# Side-chain replacements in a nanobody designed against a glycosyltransferase

The target was a family 1 glycosyltransferase from Mesorhizobium sp., possibly a single domain of the protein.

Target sequence: MRILMVTDAWRPQVNGVVHTLERLTETLKSFDVAVDFLTPNIFRTLPLPTYPDIRLALTTPGHVARLIDAGKADHIHIVTEGPLGIMARRYCRNAGRPFTTSYHTRFPEYLSARLPVPESWAYRWLRDFHNSGQGTLVATQSLADDLSARGFTKLRPWTRGVDTDHFRPDKKKDLGFPGPVFLCVGRVANDLREASLAALNVDRAEARERAMRYSWKACAEMFLDTVEEALGTTRKLAA

The site combined strands (including R2, L4 and V35 to L38), helices (including K29, N41, I42, H63, L67, A70 and G71) and loops (including W10, R11 and T39). The binder was a 113-residue nanobody.

Starting sequence: EVQLVESGGGVVQPGGSLRLSCVASRISFVYLLMAWYRQTPGNQRDWLATINYDGDANYADSVKGRFTVSRDNAKNTVYLQMNSLRPEDTALYYCRDENTGYWGQGTLVTVSS

Modelled complex:
Amino acid sequence: MRILMVTDAWRPQVNGVVHTLERLTETLKSFDVAVDFLTPNIFRTLPLPTYPDIRLALTTPGHVARLIDAGKADHIHIVTEGPLGIMARRYCRNAGRPFTTSYHTRFPEYLSARLPVPESWAYRWLRDFHNSGQGTLVATQSLADDLSARGFTKLRPWTRGVDTDHFRPDKKKDLGFPGPVFLCVGRVANDLREASLAALNVDRAEARERAMRYSWKACAEMFLDTVEEALGTTRKLAA
Amino acid sequence: EVQLVESGGGVVQPGGSLRLSCVASRISFVYLLMAWYRQTPGNQRDWLATINYDGDANYADSVKGRFTVSRDNAKNTVYLQMNSLRPEDTALYYCRDENTGYWGQGTLVTVSS
């Protein structure tokens, strides 16, 4: 299976979205899933007049549509709601193709704090954007619950893996807690605690590596379940 | 991961021509923004040309009119046709996918009498 990820956030940016996509793609190789990326990097850019280090990609909906058609992906996943995400959604709706999306941040609150744009208008636009797809992966259960209360449908809470390079237990002070080192990341921390307890005779580094591999495998499985439901196919059913 | 392999480098006399090739694999060729760079010892890699899937090409002023980039989508290959070669064109030539940031290993071009 070949999946096209459409994202306005890509290298050389260093952020949680880019990191998630890189880890997910690597993990998906073990499921015989190839991933391609449609990103701003493949287009010509212009510098912004007041922010010359920020570059605006030059493209059109027609150009984006031709690139998506030429790639012949089995499935389209729209990662972000920026210009490429908007153009990819337009393509999918015009072509009658199902698609899935991700919802990563509380952008309406951020926007409303800085501009005279009511949060309700931003949420209405995002709701219409994501509800036009066949499923939306949401970073946390609390965000999924809030979006559901605002009329978003087809939400799938999505467990992300943990990047241990950003959480280095060797730099934490010993606070006198017995047992395994705890990582302060919600759902993932619970998964790591269970894996550590099961591996009582395994050293701390080996237990962490095993728990990390399990977490990203579960993330990839949840992603693929959403994709297959969107395609009208069912993953191999558990007996 | 993208895999890029350059070929076609060699020794040529001033005024001569060479055609470099770069074969891409393990990614959909349609999403590659292919570029050519060159590097002399002790210097940074200099951008020369860029070509997208549709064949839209851009060139550095230093090579415009002498170098031509092209692509063969059926063969997943990008070419750099270098004409009117000069001794200052002697360098290690690389292809790069600007979308992923991956580099080839390079092919050496030597222009000498």

Residues are numbered sequentially along each chain, without an antibody numbering scheme. All structures and effects below are a model's predictions, unverified by experiment. Each variant was made from, and compared with, the best design up to that point, called the baseline.

## 1. T100→Y

The first replacement was T100→Y in CDR3, and predicted binding held. The threonine's backbone had hydrogen-bonded to target R11, whereas the tyrosine lay against target F37. Elsewhere, binder Y31, N52 and D54 gained packing, while L33 lost target I42 and N99 lost hydrogen bonds to target F37 and T39. Gains and losses may have cancelled, and T100 stayed.

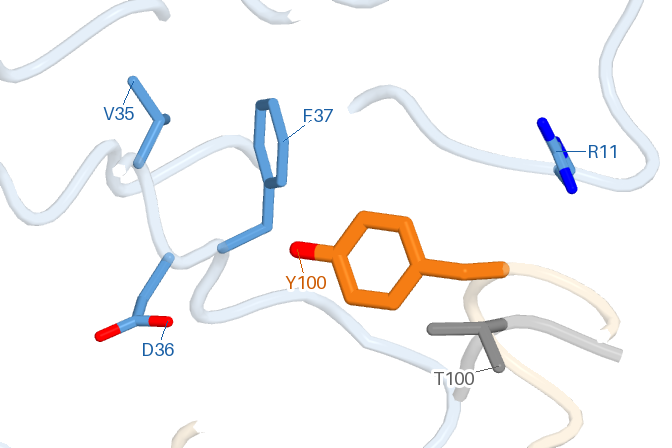
T100→Y near target R11 and F37, with the old side chain in gray, the new one in orange and target residues in blue. Each close-up shows one of several predicted models, with close polar atoms joined by dashes; only those that persist from model to model count as bonds in the text.

## 2. N99→K

For predicted binding, N99→K in CDR3 was highly detrimental. The asparagine had touched target I42 and hydrogen-bonded to T39 and the F37 backbone, while its own backbone bonded to W10. With lysine, the model could not place the binder reliably. A short amide can both donate and accept hydrogen bonds, an arrangement that a long, charged chain probably could not reproduce. N99 was retained.

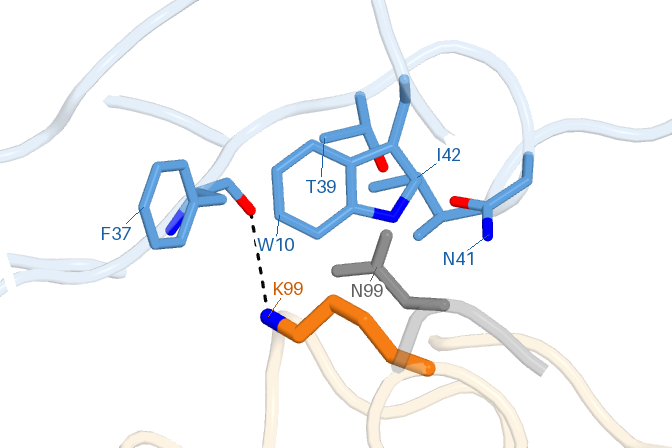
N99→K beside target W10, F37, T39 and I42.

## 3. V30→Y and Y31→R

The model's estimate was that V30→Y and Y31→R, made together in CDR1, greatly weakened binding. Binder V30 had touched target A70. Binder Y31 had nestled among target L4, D36, L38, L67 and G71, hydrogen-bonding to the L67 backbone. No dependable binding position remained. Either added bulk at 30 or charge in a largely nonpolar pocket could have been responsible, and both replacements were dropped.

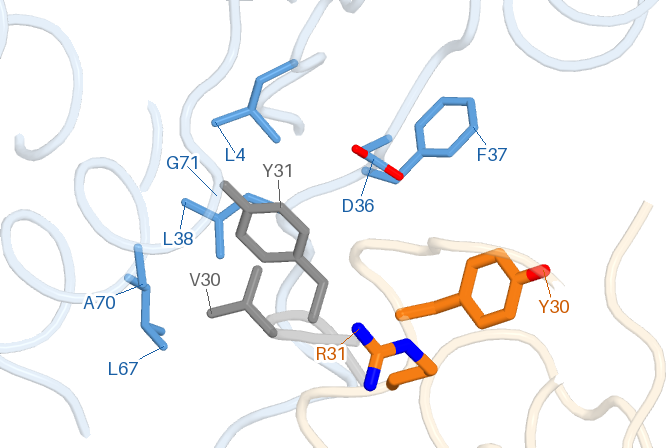
V30→Y and Y31→R, overlaid on the earlier pose, near target L4, L38, L67 and A70.

## 4. I27→A and S28→R

In this model, I27→A and S28→R in CDR1 appeared to leave the binder better at binding. The isoleucine had only grazed target D36, and the alanine made no consistent contact. The serine had brushed target R2, D36 and G71; the arginine lay against them and hydrogen-bonded to the G71 backbone. Binder V30 also gained target L67, while L33 lost target I42.

Arginine's reach may have outweighed the repulsion from nearby R2, although the two replacements could not be credited separately. This variant became the baseline.

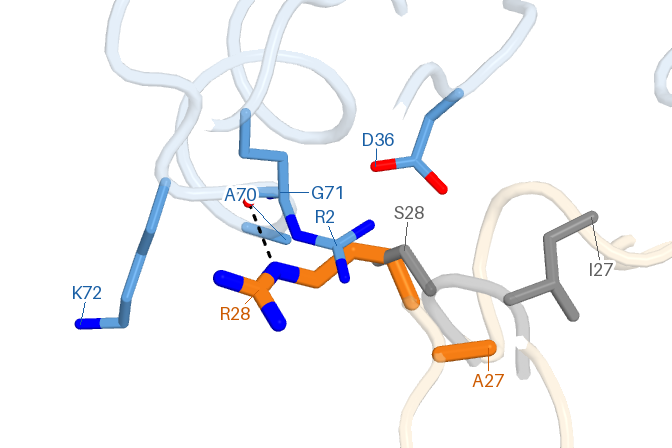
I27→A and S28→R beside target R2, D36 and G71.

## 5. N99→R

The prediction for N99→R in CDR3 placed it far below the baseline. The asparagine had hydrogen-bonded to target W10, and with arginine the docking became uncertain. Arginine is rich in hydrogen-bond donors, but like lysine it was probably too long for this spot. The replacement was discarded.

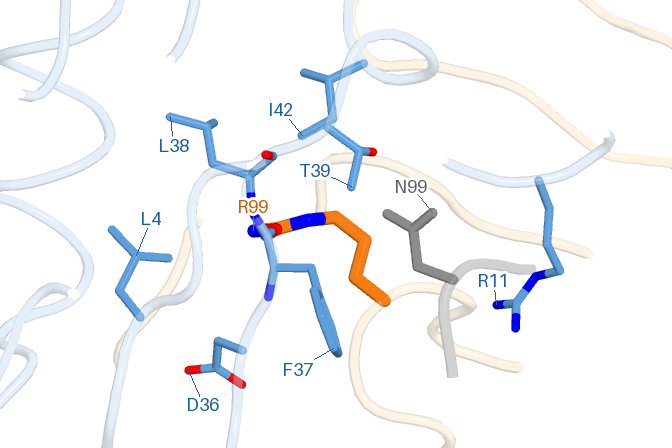
N99→R near target R11, F37, T39 and I42.

## 6. Y31→K

It seemed from the model that the Y31→K variant bound far less strongly than the baseline. This CDR1 tyrosine had bridged the target's strands and the helix carrying L67, and without it no credible complex emerged. Lysine has no flat ring, and burying its charge among leucines would be costly. Changing position 31 was therefore damaging even with V30 intact, and Y31 stayed.

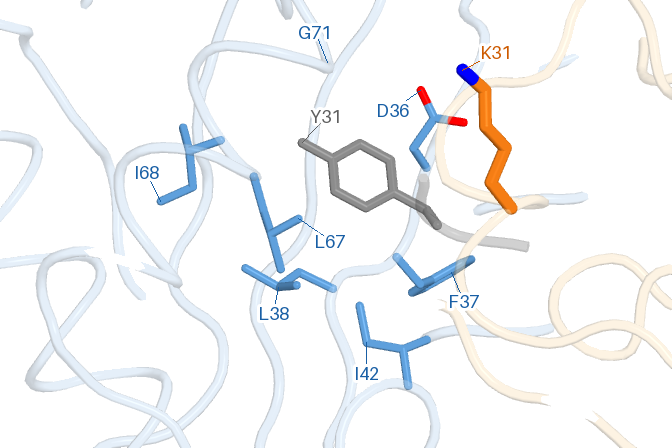
Y31→K, overlaid on the earlier pose, among target D36, L38, L67 and G71.

## 7. N52→D

Next came N52→D in CDR2, and predicted binding improved. The asparagine had touched target I42 and hydrogen-bonded to its backbone, yet the aspartate made no lasting contact. Binder D54 gained a salt bridge to target R66. Meanwhile, binder L33 lost target N41, Y53 lost target L67, and N99 lost a hydrogen bond to target W10.

The benefit may have been indirect, through a shift in the loop, but the contacts did not fully explain it. D52 joined the baseline.

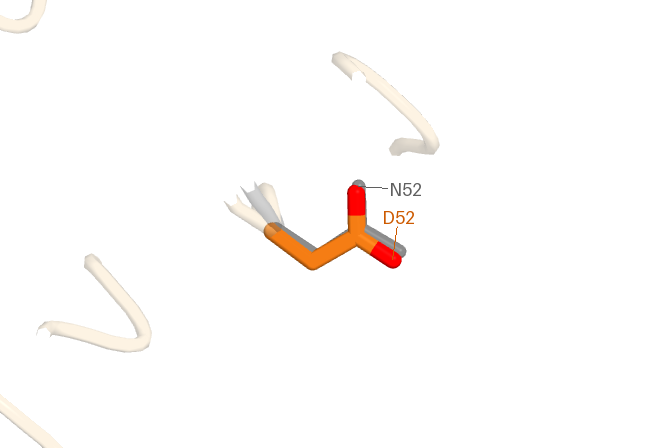
N52→D, with the old binder overlaid on the new pose and no target residue close enough to be drawn.

## 8. Y53→K

For binding to the target, Y53→K in CDR2 was predicted to be severely detrimental. The tyrosine had rested against target A70, and the lysine variant could not be positioned with confidence. Repulsion from target R66 or loss of the aromatic surface may have contributed, though so modest a contact did not readily account for so large an effect. Y53 was kept.

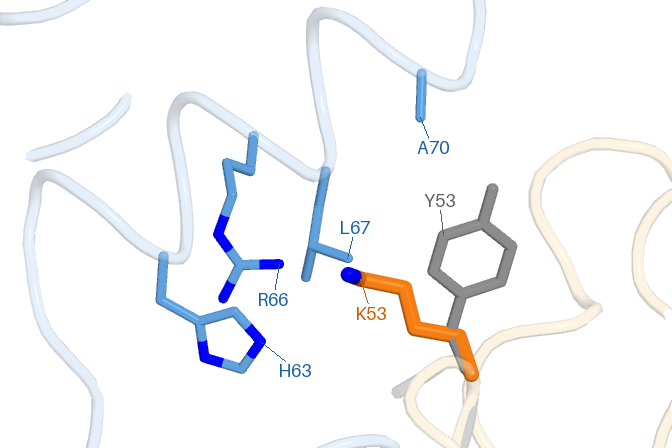
Y53→K, overlaid on the earlier pose, near target H63, R66, L67 and A70.

## 9. T100→V

The computed expectation was that T100→V in CDR3 left binding about unchanged. Valine, which resembles threonine in shape, kept the backbone hydrogen bond to target R11 and added contact with target W10. Together with the tyrosine result, this suggested that the hydroxyl of threonine mattered little. The baseline kept T100.

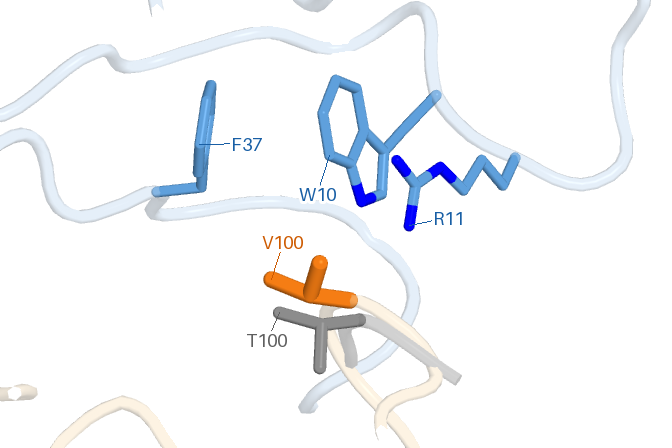
T100→V beside target W10, R11 and F37.

## 10. A27→H

In this model, A27→H in CDR1 appeared to leave the binder worse at binding. The alanine had only skimmed target R2 and D36, whereas the histidine hydrogen-bonded to D36 and the V35 backbone. The new contacts did not explain the decline; perhaps they failed to repay the cost of displacing water or accommodating the ring. A27 remained.

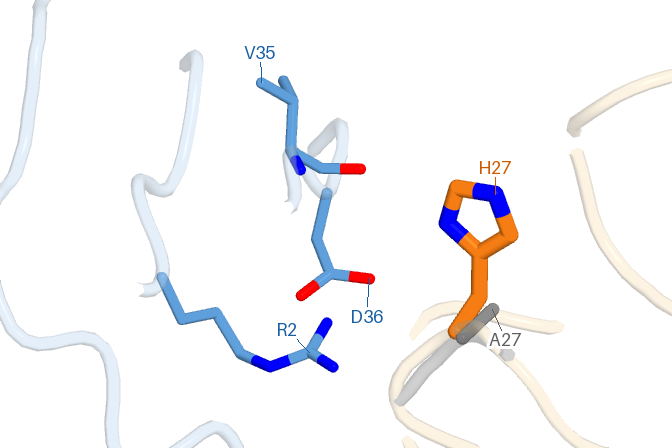
A27→H beside target R2, V35 and D36.

## 11. N99→M

Modelling put N99→M in CDR3 far below the baseline. The asparagine had tied into target W10, F37, T39 and N41 through hydrogen bonds and touched I42, but methionine gave no trustworthy arrangement of the two proteins. Since methionine is neutral, charge alone could not explain the results at 99. All three substitutes were longer and lacked the amide, suggesting a need for a compact polar group. N99 stayed.

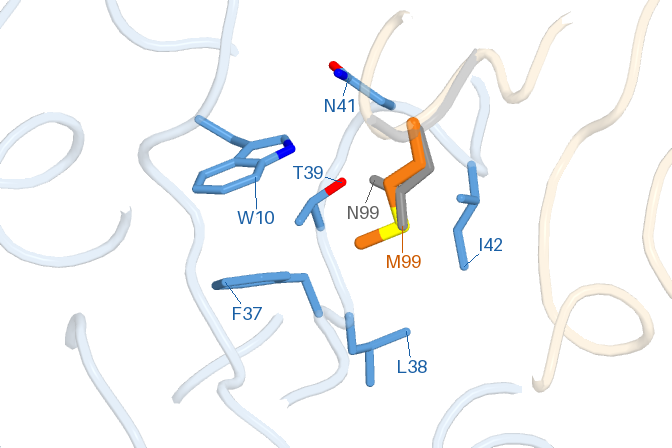
N99→M, overlaid on the earlier pose, near target W10, F37, T39 and N41.

## 12. R28→L

The R28→L variant, altered in CDR1, seemed in the model to bind much less strongly than the baseline. Leucine still lay against target R2, D36 and G71, and it removed the like-charge pairing with R2. However, the hydrogen bond from the binder's backbone to D36 disappeared, as did the one to the G71 backbone. Those polar links apparently counted for more than the repulsion, and R28 was retained.

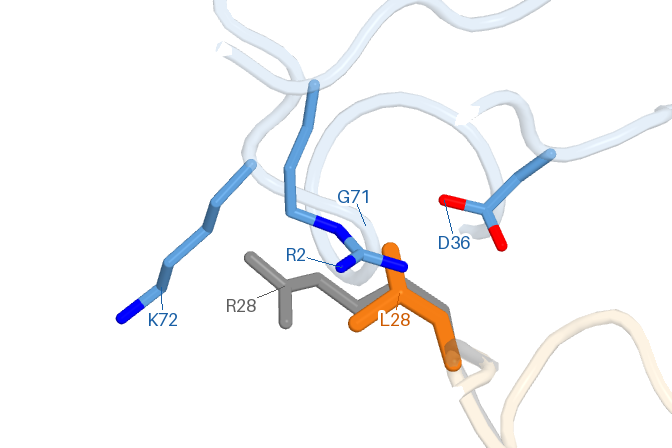
R28→L beside target R2, D36, G71 and K72.

## 13. Y31→G

The replacement here was Y31→G in CDR1, and predicted binding worsened sharply. Glycine left nothing to fill the space among target L4, L38 and L67 or to reach the L67 backbone, and the binder's placement became unreliable. No charge had been introduced, so losing the tyrosine seemed sufficient, although glycine may also have loosened the loop. The variant was set aside.

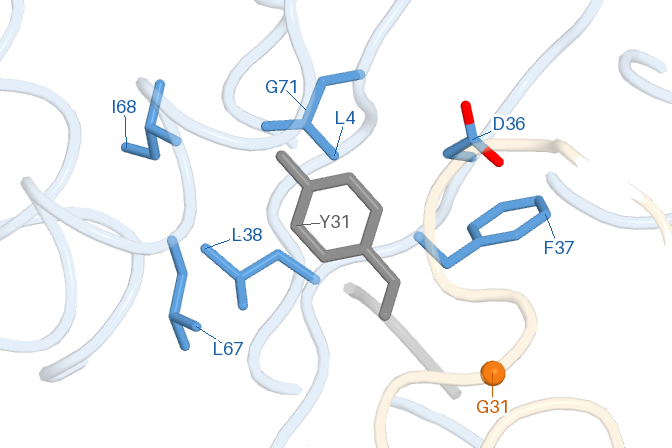
Y31→G, overlaid on the earlier pose, among target L4, L38, L67 and G71.

## 14. Y31→D

For modelled binding, Y31→D in CDR1 was strongly detrimental. The tyrosine's contacts again gave way to an uncertain complex. Aspartate was probably too short to fill the pocket, and it would bring a negative charge near target D36. Positive, negative and absent side chains had all fared badly, pointing to the value of the ring and its hydroxyl. Y31 remained.

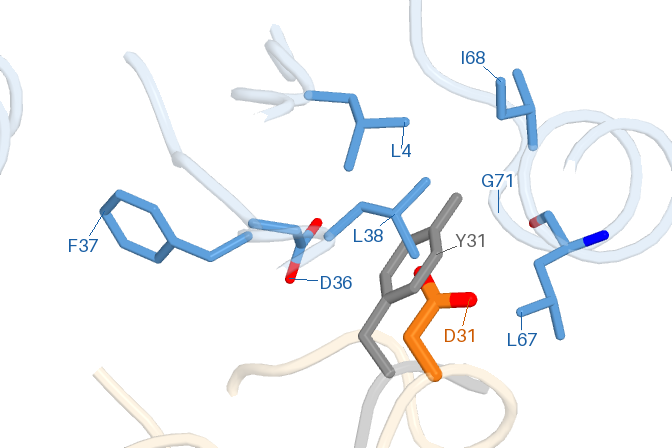
Y31→D, overlaid on the earlier pose, among target L4, D36, L38 and L67.

## 15. L33→M

The model suggested that L33→M in CDR1 left binding essentially unchanged. Both hydrophobic side chains touched target I42. Binder E98 gained a backbone hydrogen bond to target N41, and N99 gained contact with N41 and a hydrogen bond to target W10, but these additions brought no clear predicted benefit. The baseline kept L33.

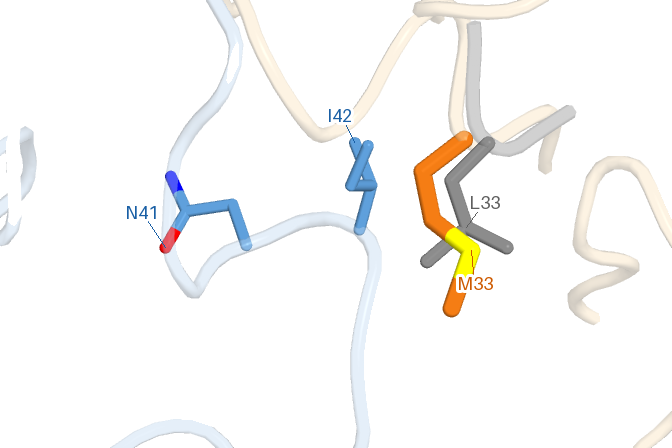
L33→M beside target N41 and I42.

## 16. L33→P

In this model, L33→P in CDR1 appeared to make the binder better at binding. Proline touched target I42 just as leucine had, so the contacts did not explain the gain. Its ring restricts the backbone and may have steadied the stretch carrying binder Y31, which flexible methionine would not do. This variant became the baseline.

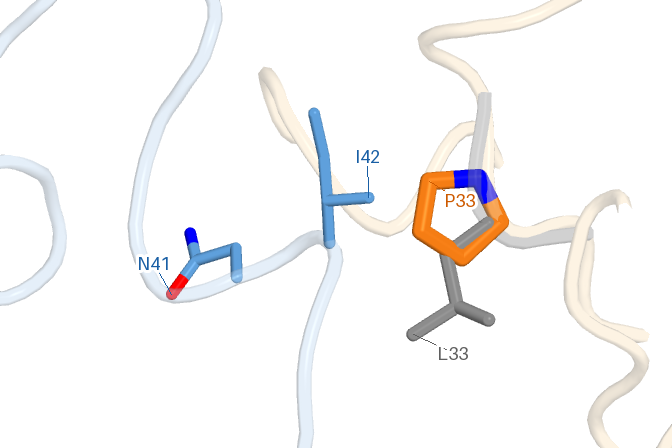
L33→P beside target N41 and I42.

## 17. D54→E

The prediction for D54→E in CDR2 placed it level with the baseline. Aspartate and glutamate each hydrogen-bonded to target H63, suggesting that this spot accepted a carboxylate at either length. D54 was kept.

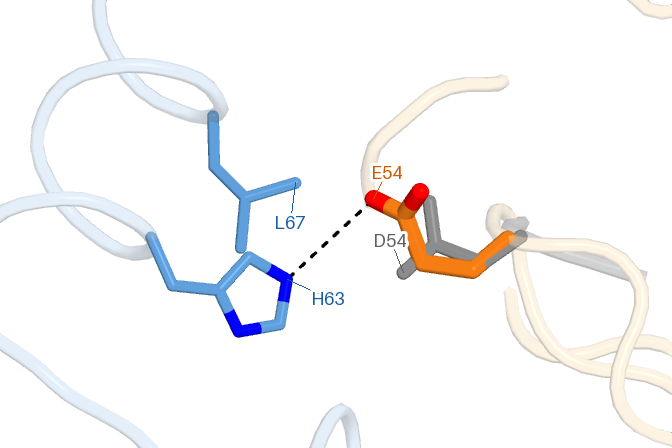
D54→E beside target H63 and L67.

## The final design and what the target favors

The best design came from variant 16 and carried I27→A, S28→R, L33→P and N52→D. It was predicted to bind far better than the starting design, with a confidently modelled interface.

Final sequence: EVQLVESGGGVVQPGGSLRLSCVASRARFVYLPMAWYRQTPGNQRDWLATIDYDGDANYADSVKGRFTVSRDNAKNTVYLQMNSLRPEDTALYYCRDENTGYWGQGTLVTVSS

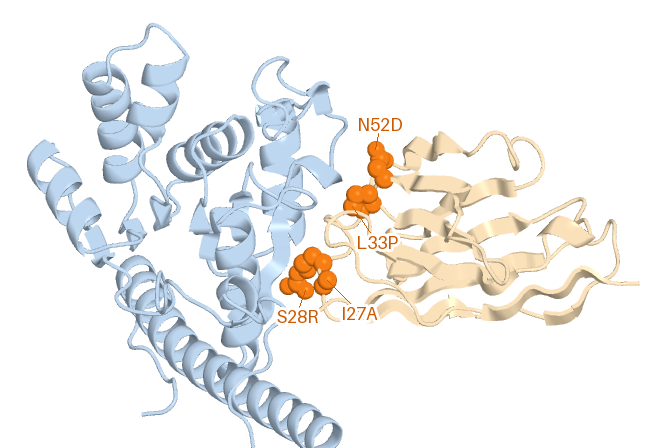
The final complex, with the target in pale blue, the binder in pale orange and side chains that differ from the start as orange spheres.

The predictions favored an interface carried by binder Y31, N99 and R28. Position 31 called for tyrosine, filling the largely nonpolar pocket around target L4, L38 and L67 and bonding to the L67 backbone. Position 99 called for a short amide within reach of target W10, F37 and T39. At 28, a long hydrogen-bond donor reaching target G71 was preferred to leucine, despite the neighboring positive charge.

Around these anchors, the model favored small alanine over histidine at 27, proline against target I42 at 33, aspartate at 52 and tyrosine over lysine at 53. Position 54 accepted either acid facing target H63, and position 100 tolerated threonine, valine or tyrosine. The salt bridge from framework E1 to target K29 was present in both the starting and final designs, but was never tested.

The predictions argued against charged or missing side chains at 31, long ones at 99, and giving up polar links at 28. They also cautioned against adding hydrogen bonds for their own sake, since extra bonds did not reliably mean stronger computed binding.